# Editing a helical minibinder against FAM3C

The target was the GG-type lectin domain of human FAM3C: KHFAFKMASGAANVVGPKICLEDNVLMSGVKNNVGRGINVALANGKTGEVLDTKYFDMWGGDVAPFIEFLKAIQDGTIVLMGTYDDGATKLNDEARRLIADLGSTSITNLGFRDNWVFCGGKGIKTKSPFEQHIKNNKDTNKYEGWPEVVEMEGCIPQK

The starting design was a 71-residue minibinder: GPEQEEAMRQLIELLPRLIRLGDADLMNAYMQIAHVLANPGNYSEEELKWYRQKLRILIPLVADEEERRAQ

The two are predicted to dock like this:
Amino acid sequence: KHFAFKMASGAANVVGPKICLEDNVLMSGVKNNVGRGINVALANGKTGEVLDTKYFDMWGGDVAPFIEFLKAIQDGTIVLMGTYDDGATKLNDEARRLIADLGSTSITNLGFRDNWVFCGGKGIKTKSPFEQHIKNNKDTNKYEGWPEVVEMEGCIPQK
Amino acid sequence: GPEQEEAMRQLIELLPRLIRLGDADLMNAYMQIAHVLANPGNYSEEELKWYRQKLRILIPLVADEEERRAQ
């Protein structure tokens, strides 16, 4: 009927993000499948089957593989994303447009060392209600150089 | 030096707290930091400085989790 998710951004550059769907941890530092940048889990919107987990280094890496990955997502896919360390330095306008098309409002304002978690979908017609964004701000950061961790949970209607 | 000695004291103090918490993600981060800082002869001074900064961030992360569980 619904797919339950829980997710947390990375904590600074110290603890990796965590992405869970139903009873399964899909991405975490313990699973060793997360990295600096934007961390993505894909699931089938009808079945909840995990289709892929990947991360894309947006500090030192190349945005082109990330863009190709985003373009290949099929309609009806649930998309879960979380930042670790820095998700923004290598982003360009095309990557931001592709993520906005998945339902993100905050991606256009994602900046250096911001913490961000998002759950959207390929082919949705409206903005996703599942998005949290905390800006890097020297005066309000909780950690040396990074804001506090952002956490979010919710339920996604089964298609 | 004195930064290294302080880092080792902090690592020793954190470990029983992390064991008590049982949080696998915090322990994973601790083990990565401890590996580097307990083996200073294997790393450059720049690397050691970077991991000491990570340790400074881990300390409040552990404290925050302790507070959440106390509530």
């Amino acid at each position: 009927k619904h797919f339950a998710f829980k997710m947390a951004s990375g904590a600074a550059n110290v603890v990796g993000p965590k992405i869970c769907l139903e009873d399964n941890v899909l991405m975490s530092g313990v699973k060793n499948n997360v990295g600096r940048g934007i961390n993505v889990a894909l699931a089938n919107g009808k079945t909840g089957e995990v289709l892929d987990t990947k991360y894309f280094d947006m500090w030192g890496g190349d945005v082109a593989p990330f863009i190709e990955f985003l373009k290949a997502i099929q309609d009806g896919t649930i998309v879960l994303m979380g930042t670790y360390d820095d998700g923004a330095t290598k982003l360009n306008d095309e990557a931001r447009r592709l993520i906005a098309d998945l339902g993100s409002t905050s991606i256009t304002n994602l900046g250096f060392r911001d913490n961000w978690v998002f759950c959207g979908g390929k082919g949705i017609k409206t903005k996703s209600p599942f998005e949290q964004h905390i800006k890097n701000n020297k005066d309000t950061n909780k950690y040396e150089g990074w804001p506090e961790v952002v956490e979010m949970e919710g339920c996604i209607p089964q298609k | 030096g004195p930064e290294q000695e302080e880092a080792m004291r902090q690592l020793i103090e954190l470990l029983p707290r992390l064991i008590r918490l049982g949080d696998a993600d915090l322990m994973n981060a601790y083990m990565q930091i401890a590996h580097v800082l307990a083996n200073p002869g294997n790393y450059s001074e720049e690397e050691l400085k970077w991991y000491r900064q990570k340790l400074r961030i881990l300390i409040p992360l552990v404290a925050d989790e302790e507070e959440r569980r106390a509530q």

The site was built mostly from loops. One target stretch, Ala11 to Val15, offered small nonpolar side chains around Asn13. Another supplied the aromatic Tyr143 and Trp146 and the charged Lys142 and Glu144. The target's Lys18, on a strand, and its Ser28, Gly29 and Val30 completed the site.

From the binder's second helix, Asp25 formed a salt bridge with target Lys18, while Asn28 and Ala29 rested against Val30 and Val14, respectively. From its third helix, Ile57, Leu58 and Leu61 gathered around target Val14, and Pro60 lay against Tyr143. Binder Arg56 and Asp64 paired with target Glu144 and Lys142.

All structures and binding effects described here were computed, and none was measured in an experiment.

## Round 1: Asp25 to Gln and Trp50 to Ser

Changing binder Asp25 to Gln and Trp50 to Ser left predicted binding about the same. The neutral Gln25 lost the salt bridge to target Lys18 but still touched it, reached Val15 and hydrogen-bonded to the backbone of Gly16 and Gly29. Trp50 had only grazed target Asn13, and Ser50 made no lasting contact. Binder Gln53 also settled against target Glu144. The gains may have offset the lost charge pair, and the starting design remained the running best.

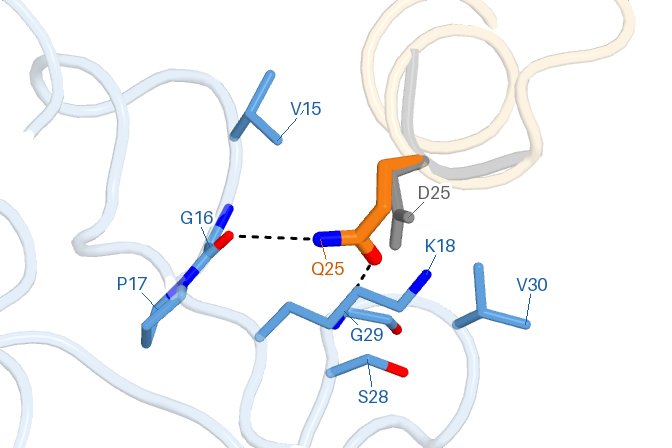
Binder Asp25 (gray) to Gln (orange), with target residues in blue, including Val15, Gly16, Lys18 and Gly29. Dashes in these pictures mark polar contacts in a single prediction; the description keeps to bonds found in a majority of the models.

## Round 2: Asp25 to Gln and Asp64 to Ile

When binder Asp25 to Gln was paired with Asp64 to Ile, predicted binding was weaker. This time Gln25 met target Val15 and the Gly29 backbone, but not Lys18. Ile64 lay against target Tyr143, but its hydrocarbon side chain could not reproduce Asp64's hydrogen bond to that residue or its salt bridge to Lys142. Since Gln25 had been tolerated before, Ile64 was the likelier cause, though it was not tested alone. Neither edit was kept.

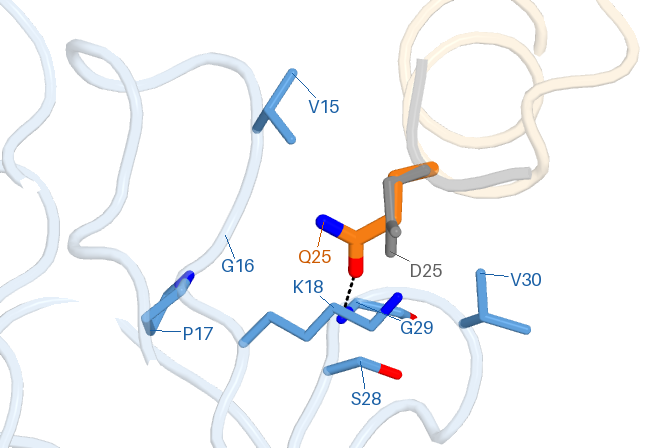
Binder Asp25 to Gln, shown with target Val15, Lys18, Gly29 and their neighbors.

## Round 3: Asp25 to Leu and Pro60 to Phe

The binder edits Asp25 to Leu and Pro60 to Phe reduced predicted binding. Leu25 stayed against target Lys18 but had no charge to offer it. Phe60 kept proline's contact with target Tyr143 and extended to Lys142, while binder Trp50 and Gln53 gained contacts with target Trp146 and Glu144. The added contact apparently did not make up for the lost salt bridge or the bulkier side chain, and both edits were dropped.

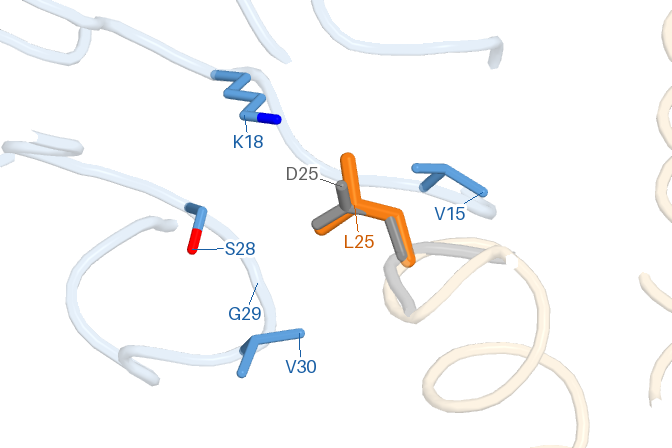
Binder Asp25 to Leu, with target Val15, Lys18 and Ser28 through Val30.

## Round 4: Ala24 to Pro

With binder Ala24 changed to Pro, the modelled interaction got slightly stronger. Both residues only brushed target Val30, so the contacts did not explain the gain. Proline restricts the backbone and may have steadied this part of the second helix. Pro24 became part of the running best.

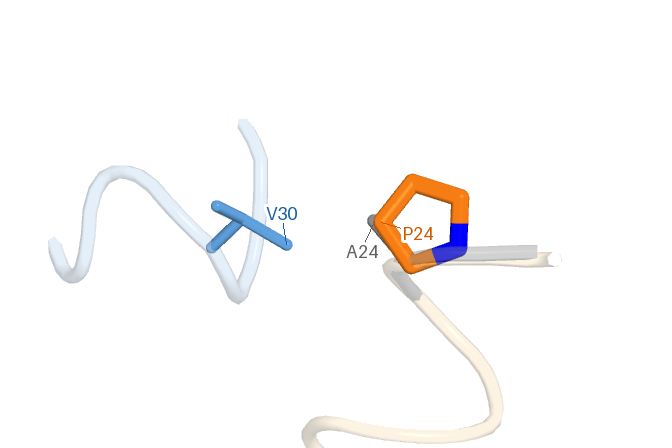
Binder Ala24 to Pro beside target Val30.

## Round 5: Glu5 to Ala

Predicted binding was essentially unchanged by the binder edit Glu5 to Ala. This position in the first helix had no consistent contact with the target before or after, so removing its charge broke no interface pairing. Glu5 stayed.

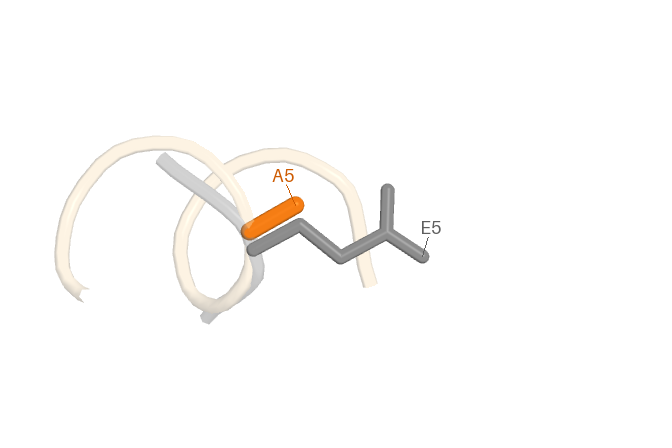
Binder Glu5 to Ala, with no target residue near enough to draw.

## Round 6: Asp25 to Glu and Lys54 to Arg

Binder Asp25 to Glu and Lys54 to Arg together made predicted binding slightly stronger. Glu25, a carbon longer than aspartate, gave up the salt bridge with target Lys18. It instead hydrogen-bonded to Ser28 and the backbone of Gly29 and Val30, and leaned on Val30. Backbone NH groups can be good partners for a carboxylate.

Arg54 kept lysine's contact with target Val14 and its hydrogen bond to the Asn13 backbone, and added a bond to the Val14 backbone. Either edit could have supplied the gain, and both were carried forward.

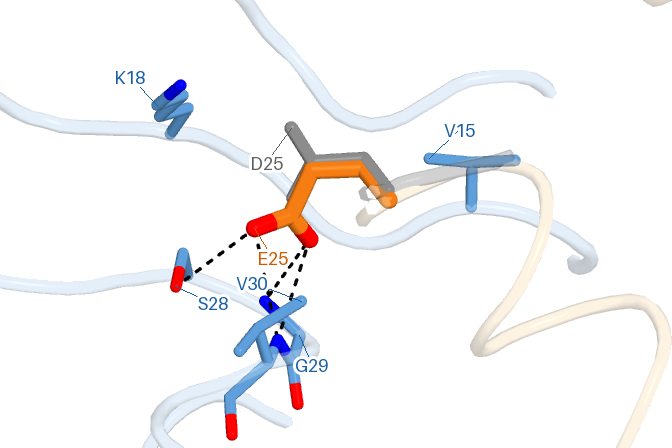
Binder Asp25 to Glu, with target Lys18, Ser28, Gly29 and Val30.

## Round 7: Ile19 to Arg and Pro60 to Lys

After binder Ile19 to Arg and Pro60 to Lys, predicted binding was improved. Neither residue at position 19, in the first helix, engaged the target steadily. Lys60 rested on target Tyr143 as proline had, and binder Arg54 gained a close contact with target Asn13.

Lysine can lay its carbon chain along an aromatic ring and usually suits a helix interior better than proline. That may have helped, but the effects of the two edits could not be separated. Both joined the running best.

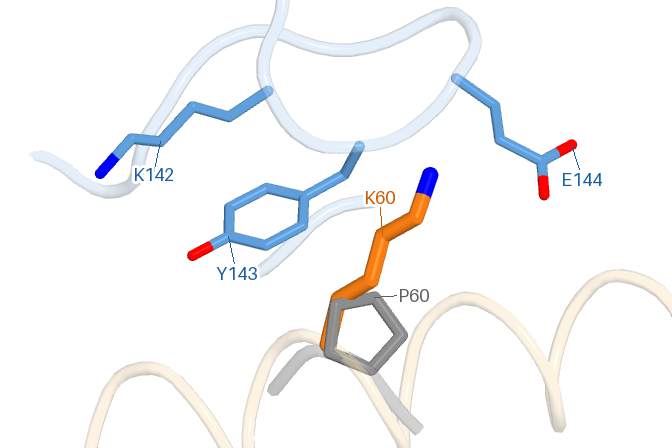
Binder Pro60 to Lys, with target Lys142, Tyr143 and Glu144.

## Round 8: Arg54 to His and Lys60 to Thr

Editing binder Arg54 to His and Lys60 to Thr weakened the modelled interaction. His54 preserved the contacts with target Asn13 and Val14 and hydrogen-bonded to Asn13. Thr60 still touched target Tyr143, and binder Asp64 gained contact with Lys142 and Tyr143. These contacts did not account for the decline, although threonine's poor fit in helices may have contributed. The running best kept Arg54 and Lys60.

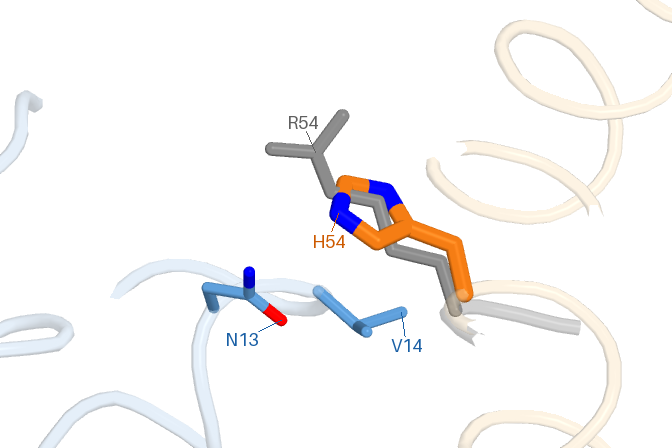
Binder Arg54 to His next to target Asn13 and Val14.

## Round 9: Glu25 to Asp and Arg54 to Lys

Reverting binder Glu25 to Asp and Arg54 to Lys left predicted binding about level. Asp25 exchanged the hydrogen bonds at target Ser28 through Val30 for the Lys18 salt bridge. Lys54 still touched target Asn13 and Val14 and bonded to the Asn13 backbone. The slight advantage from round 6 was thus not evident in this background, but Glu25 and Arg54 stayed.

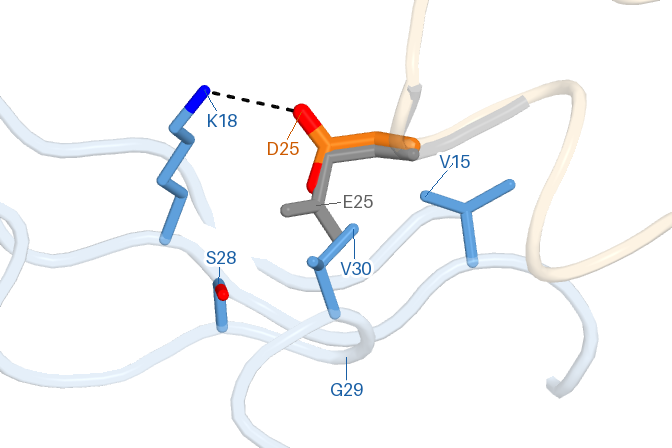
Binder Glu25 to Asp, with target Lys18 and Ser28 through Val30.

## Round 10: Ile12 to Ala

Trimming binder Ile12 to Ala made no appreciable difference to predicted binding. Neither side chain held a contact with the target from this spot in the first helix, which probably explained the indifference. The edit was not retained.

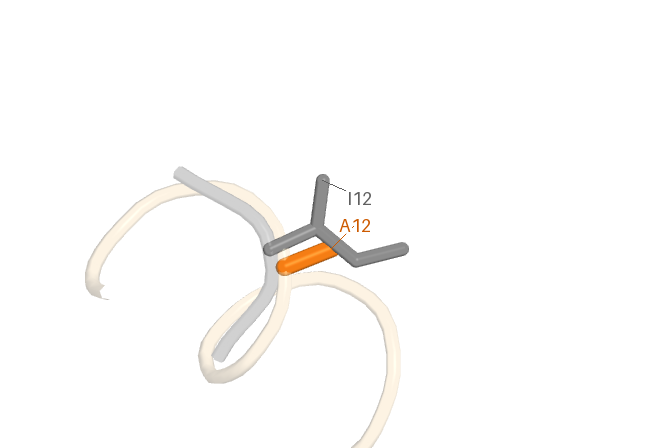
Binder Ile12 to Ala, with no target residue close enough to show.

## Round 11: Arg56 to Lys and Ile57 to Met

With binder Arg56 to Lys and Ile57 to Met, predicted binding was reduced. Lys56 maintained the salt bridge to target Glu144. Ile57 had spanned target Ala12, Val14, Tyr143, Glu144 and Trp146, whereas Met57 lost touch with Tyr143 and Glu144. Binder Gln53 also lost a hydrogen bond to Glu144.

Elsewhere, binder Trp50 reached target Asn13 and Asp85, and Arg54 bonded to the Val14 backbone. Branched isoleucine may have fitted between the loops better than flexible methionine, though Lys56 could have shared the blame. Both edits were discarded.

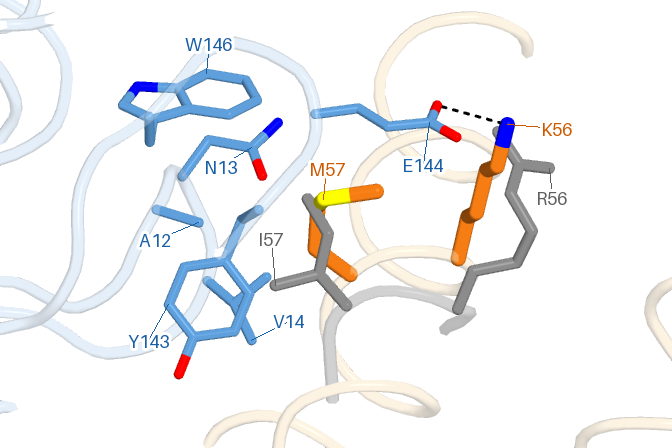
Binder Ile57 to Met and Arg56 to Lys, with target Ala12, Val14, Tyr143, Glu144 and Trp146.

## Round 12: Gln53 to Arg

Binder Gln53 to Arg left the modelled interaction about as strong as before. Glutamine had hydrogen-bonded to target Glu144, and arginine formed a salt bridge with it and bonded to its backbone. However, Arg53 also sat near target Arg113, and binder Lys60 came near target Lys142. Repulsion between these positive charges may have cancelled the attraction. Gln53 remained.

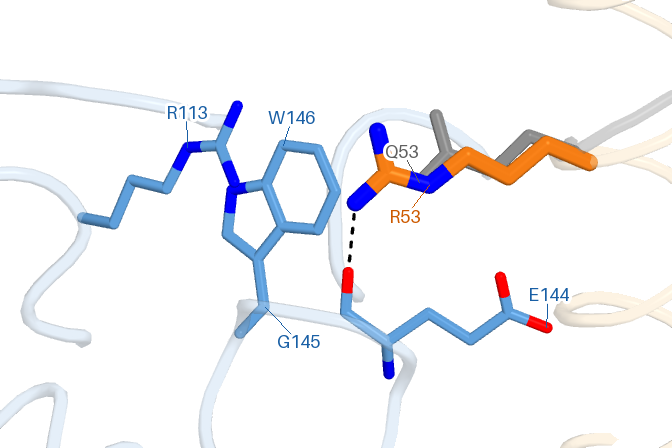
Binder Gln53 to Arg, with target Arg113, Glu144, Gly145 and Trp146.

## Round 13: Glu25 to Ser and Leu61 to Met

The binder edits Glu25 to Ser and Leu61 to Met gave weaker predicted binding. The short Ser25 lost the hydrogen bonds to target Ser28 through Val30 and merely skimmed Val15 and Val30. Met61 touched target Ala11, Val14 and Tyr143 as leucine had, but binder Asp64 lost its hydrogen bond to Tyr143. The missing polar contacts plausibly outweighed new ones from binder Trp50 to target Asn13, Asp85 and Trp146. Neither edit was adopted.

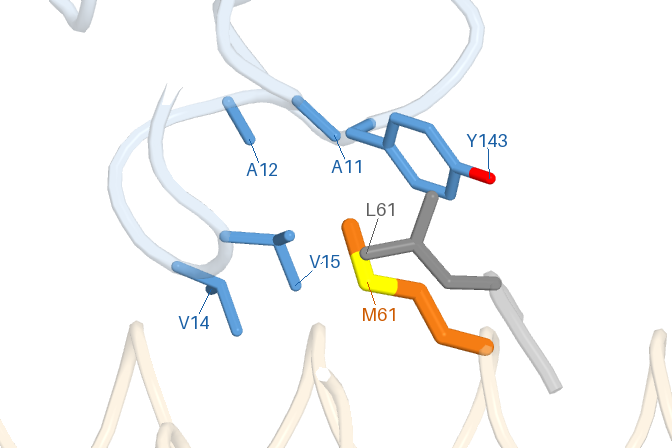
Binder Leu61 to Met among target residues including Ala11, Val14 and Tyr143.

## Round 14: Arg19 to Ile and Glu25 to Asp

Returning binder Arg19 to Ile and Glu25 to Asp slightly reduced predicted binding. Position 19 still made no regular target contact. Asp25 again traded the hydrogen bonds around target Gly29 for the Lys18 salt bridge, and binder Arg54 lost its contact with target Asn13. Asp25 had been tolerated in round 9, so an indirect role for Arg19 was possible but unproven. The running best stood.

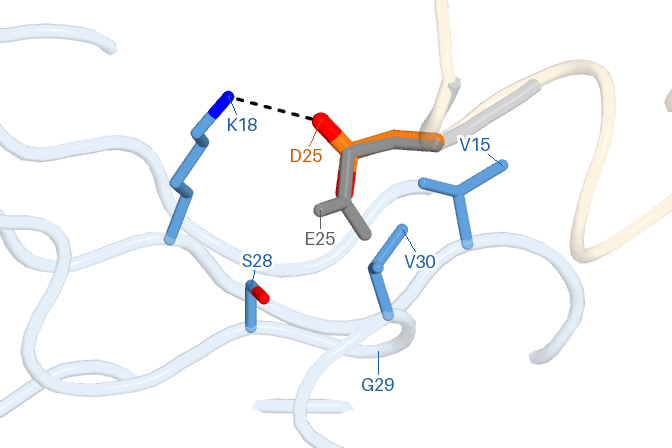
Binder Glu25 to Asp, shown with target Val15, Lys18, Ser28, Gly29 and Val30.

## Round 15: Ala29 to Val and Arg54 to Ser

Following binder Ala29 to Val and Arg54 to Ser, predicted binding was roughly unchanged. The larger Val29 reached target Val15 as well as Val14, while Ser54 let go of Asn13 and scarcely met Val14. Binder Asn28 lost its hydrogen bond to the target Gly29 backbone, and Ile57 and Leu58 lost contact with Trp146 and Val14, respectively. Valine may have compensated, but the contacts did not clearly explain why these losses cost so little. The edits were not kept.

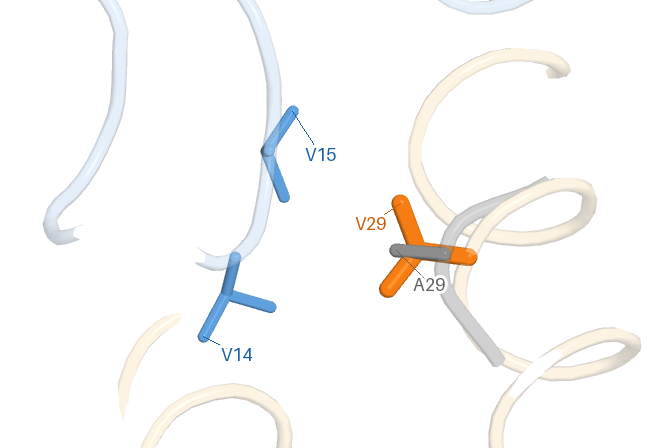
Binder Ala29 to Val beside target Val14 and Val15.

## The final design

The best design overall came from round 7: GPEQEEAMRQLIELLPRLRRLGDPELMNAYMQIAHVLANPGNYSEEELKWYRQRLRILIKLVADEEERRAQ

It carried Ile19 to Arg, Ala24 to Pro, Asp25 to Glu, Lys54 to Arg and Pro60 to Lys. Its predicted binding was far stronger than the starting design's, and its interface was modelled with confidence.

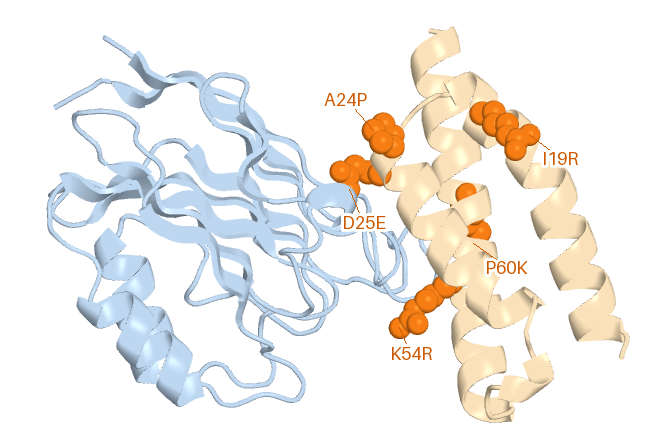
The final complex, with the target in pale blue, the binder in pale orange and the side chains that differ from the start as orange spheres.

## What FAM3C wants from a binder

The predictions favored a nonpolar center, with binder Ala29, Ile57, Leu58 and Leu61 around target Val14, and Ile57 and Leu61 also reaching Tyr143. Polar side chains lined it: binder Gln53 and Arg56 engaged target Glu144, Asp64 bonded to Tyr143, and Asn28 bonded to the Gly29 backbone.

At binder position 25, the predictions favored a side chain able to make polar contacts, with Glu reaching target Ser28 through Val30 and Asp or Gln tolerated in some combinations. The best-predicted design also had Lys60 against target Tyr143 and Arg54 against Asn13 and Val14, although Lys or Ser at 54 was tolerated in paired edits. Pro24 gave a slight predicted gain with almost no target contact.

The predictions argued against combinations containing Leu or Ser at binder position 25, His at 54, Lys at 56, Met at 57 or 61, Phe or Thr at 60, or Ile at 64. Each was tried with a second edit, so none could be blamed alone. Several of those designs gained contacts while losing a salt bridge or hydrogen bond, which suggested preserving polar partnerships before adding bulk.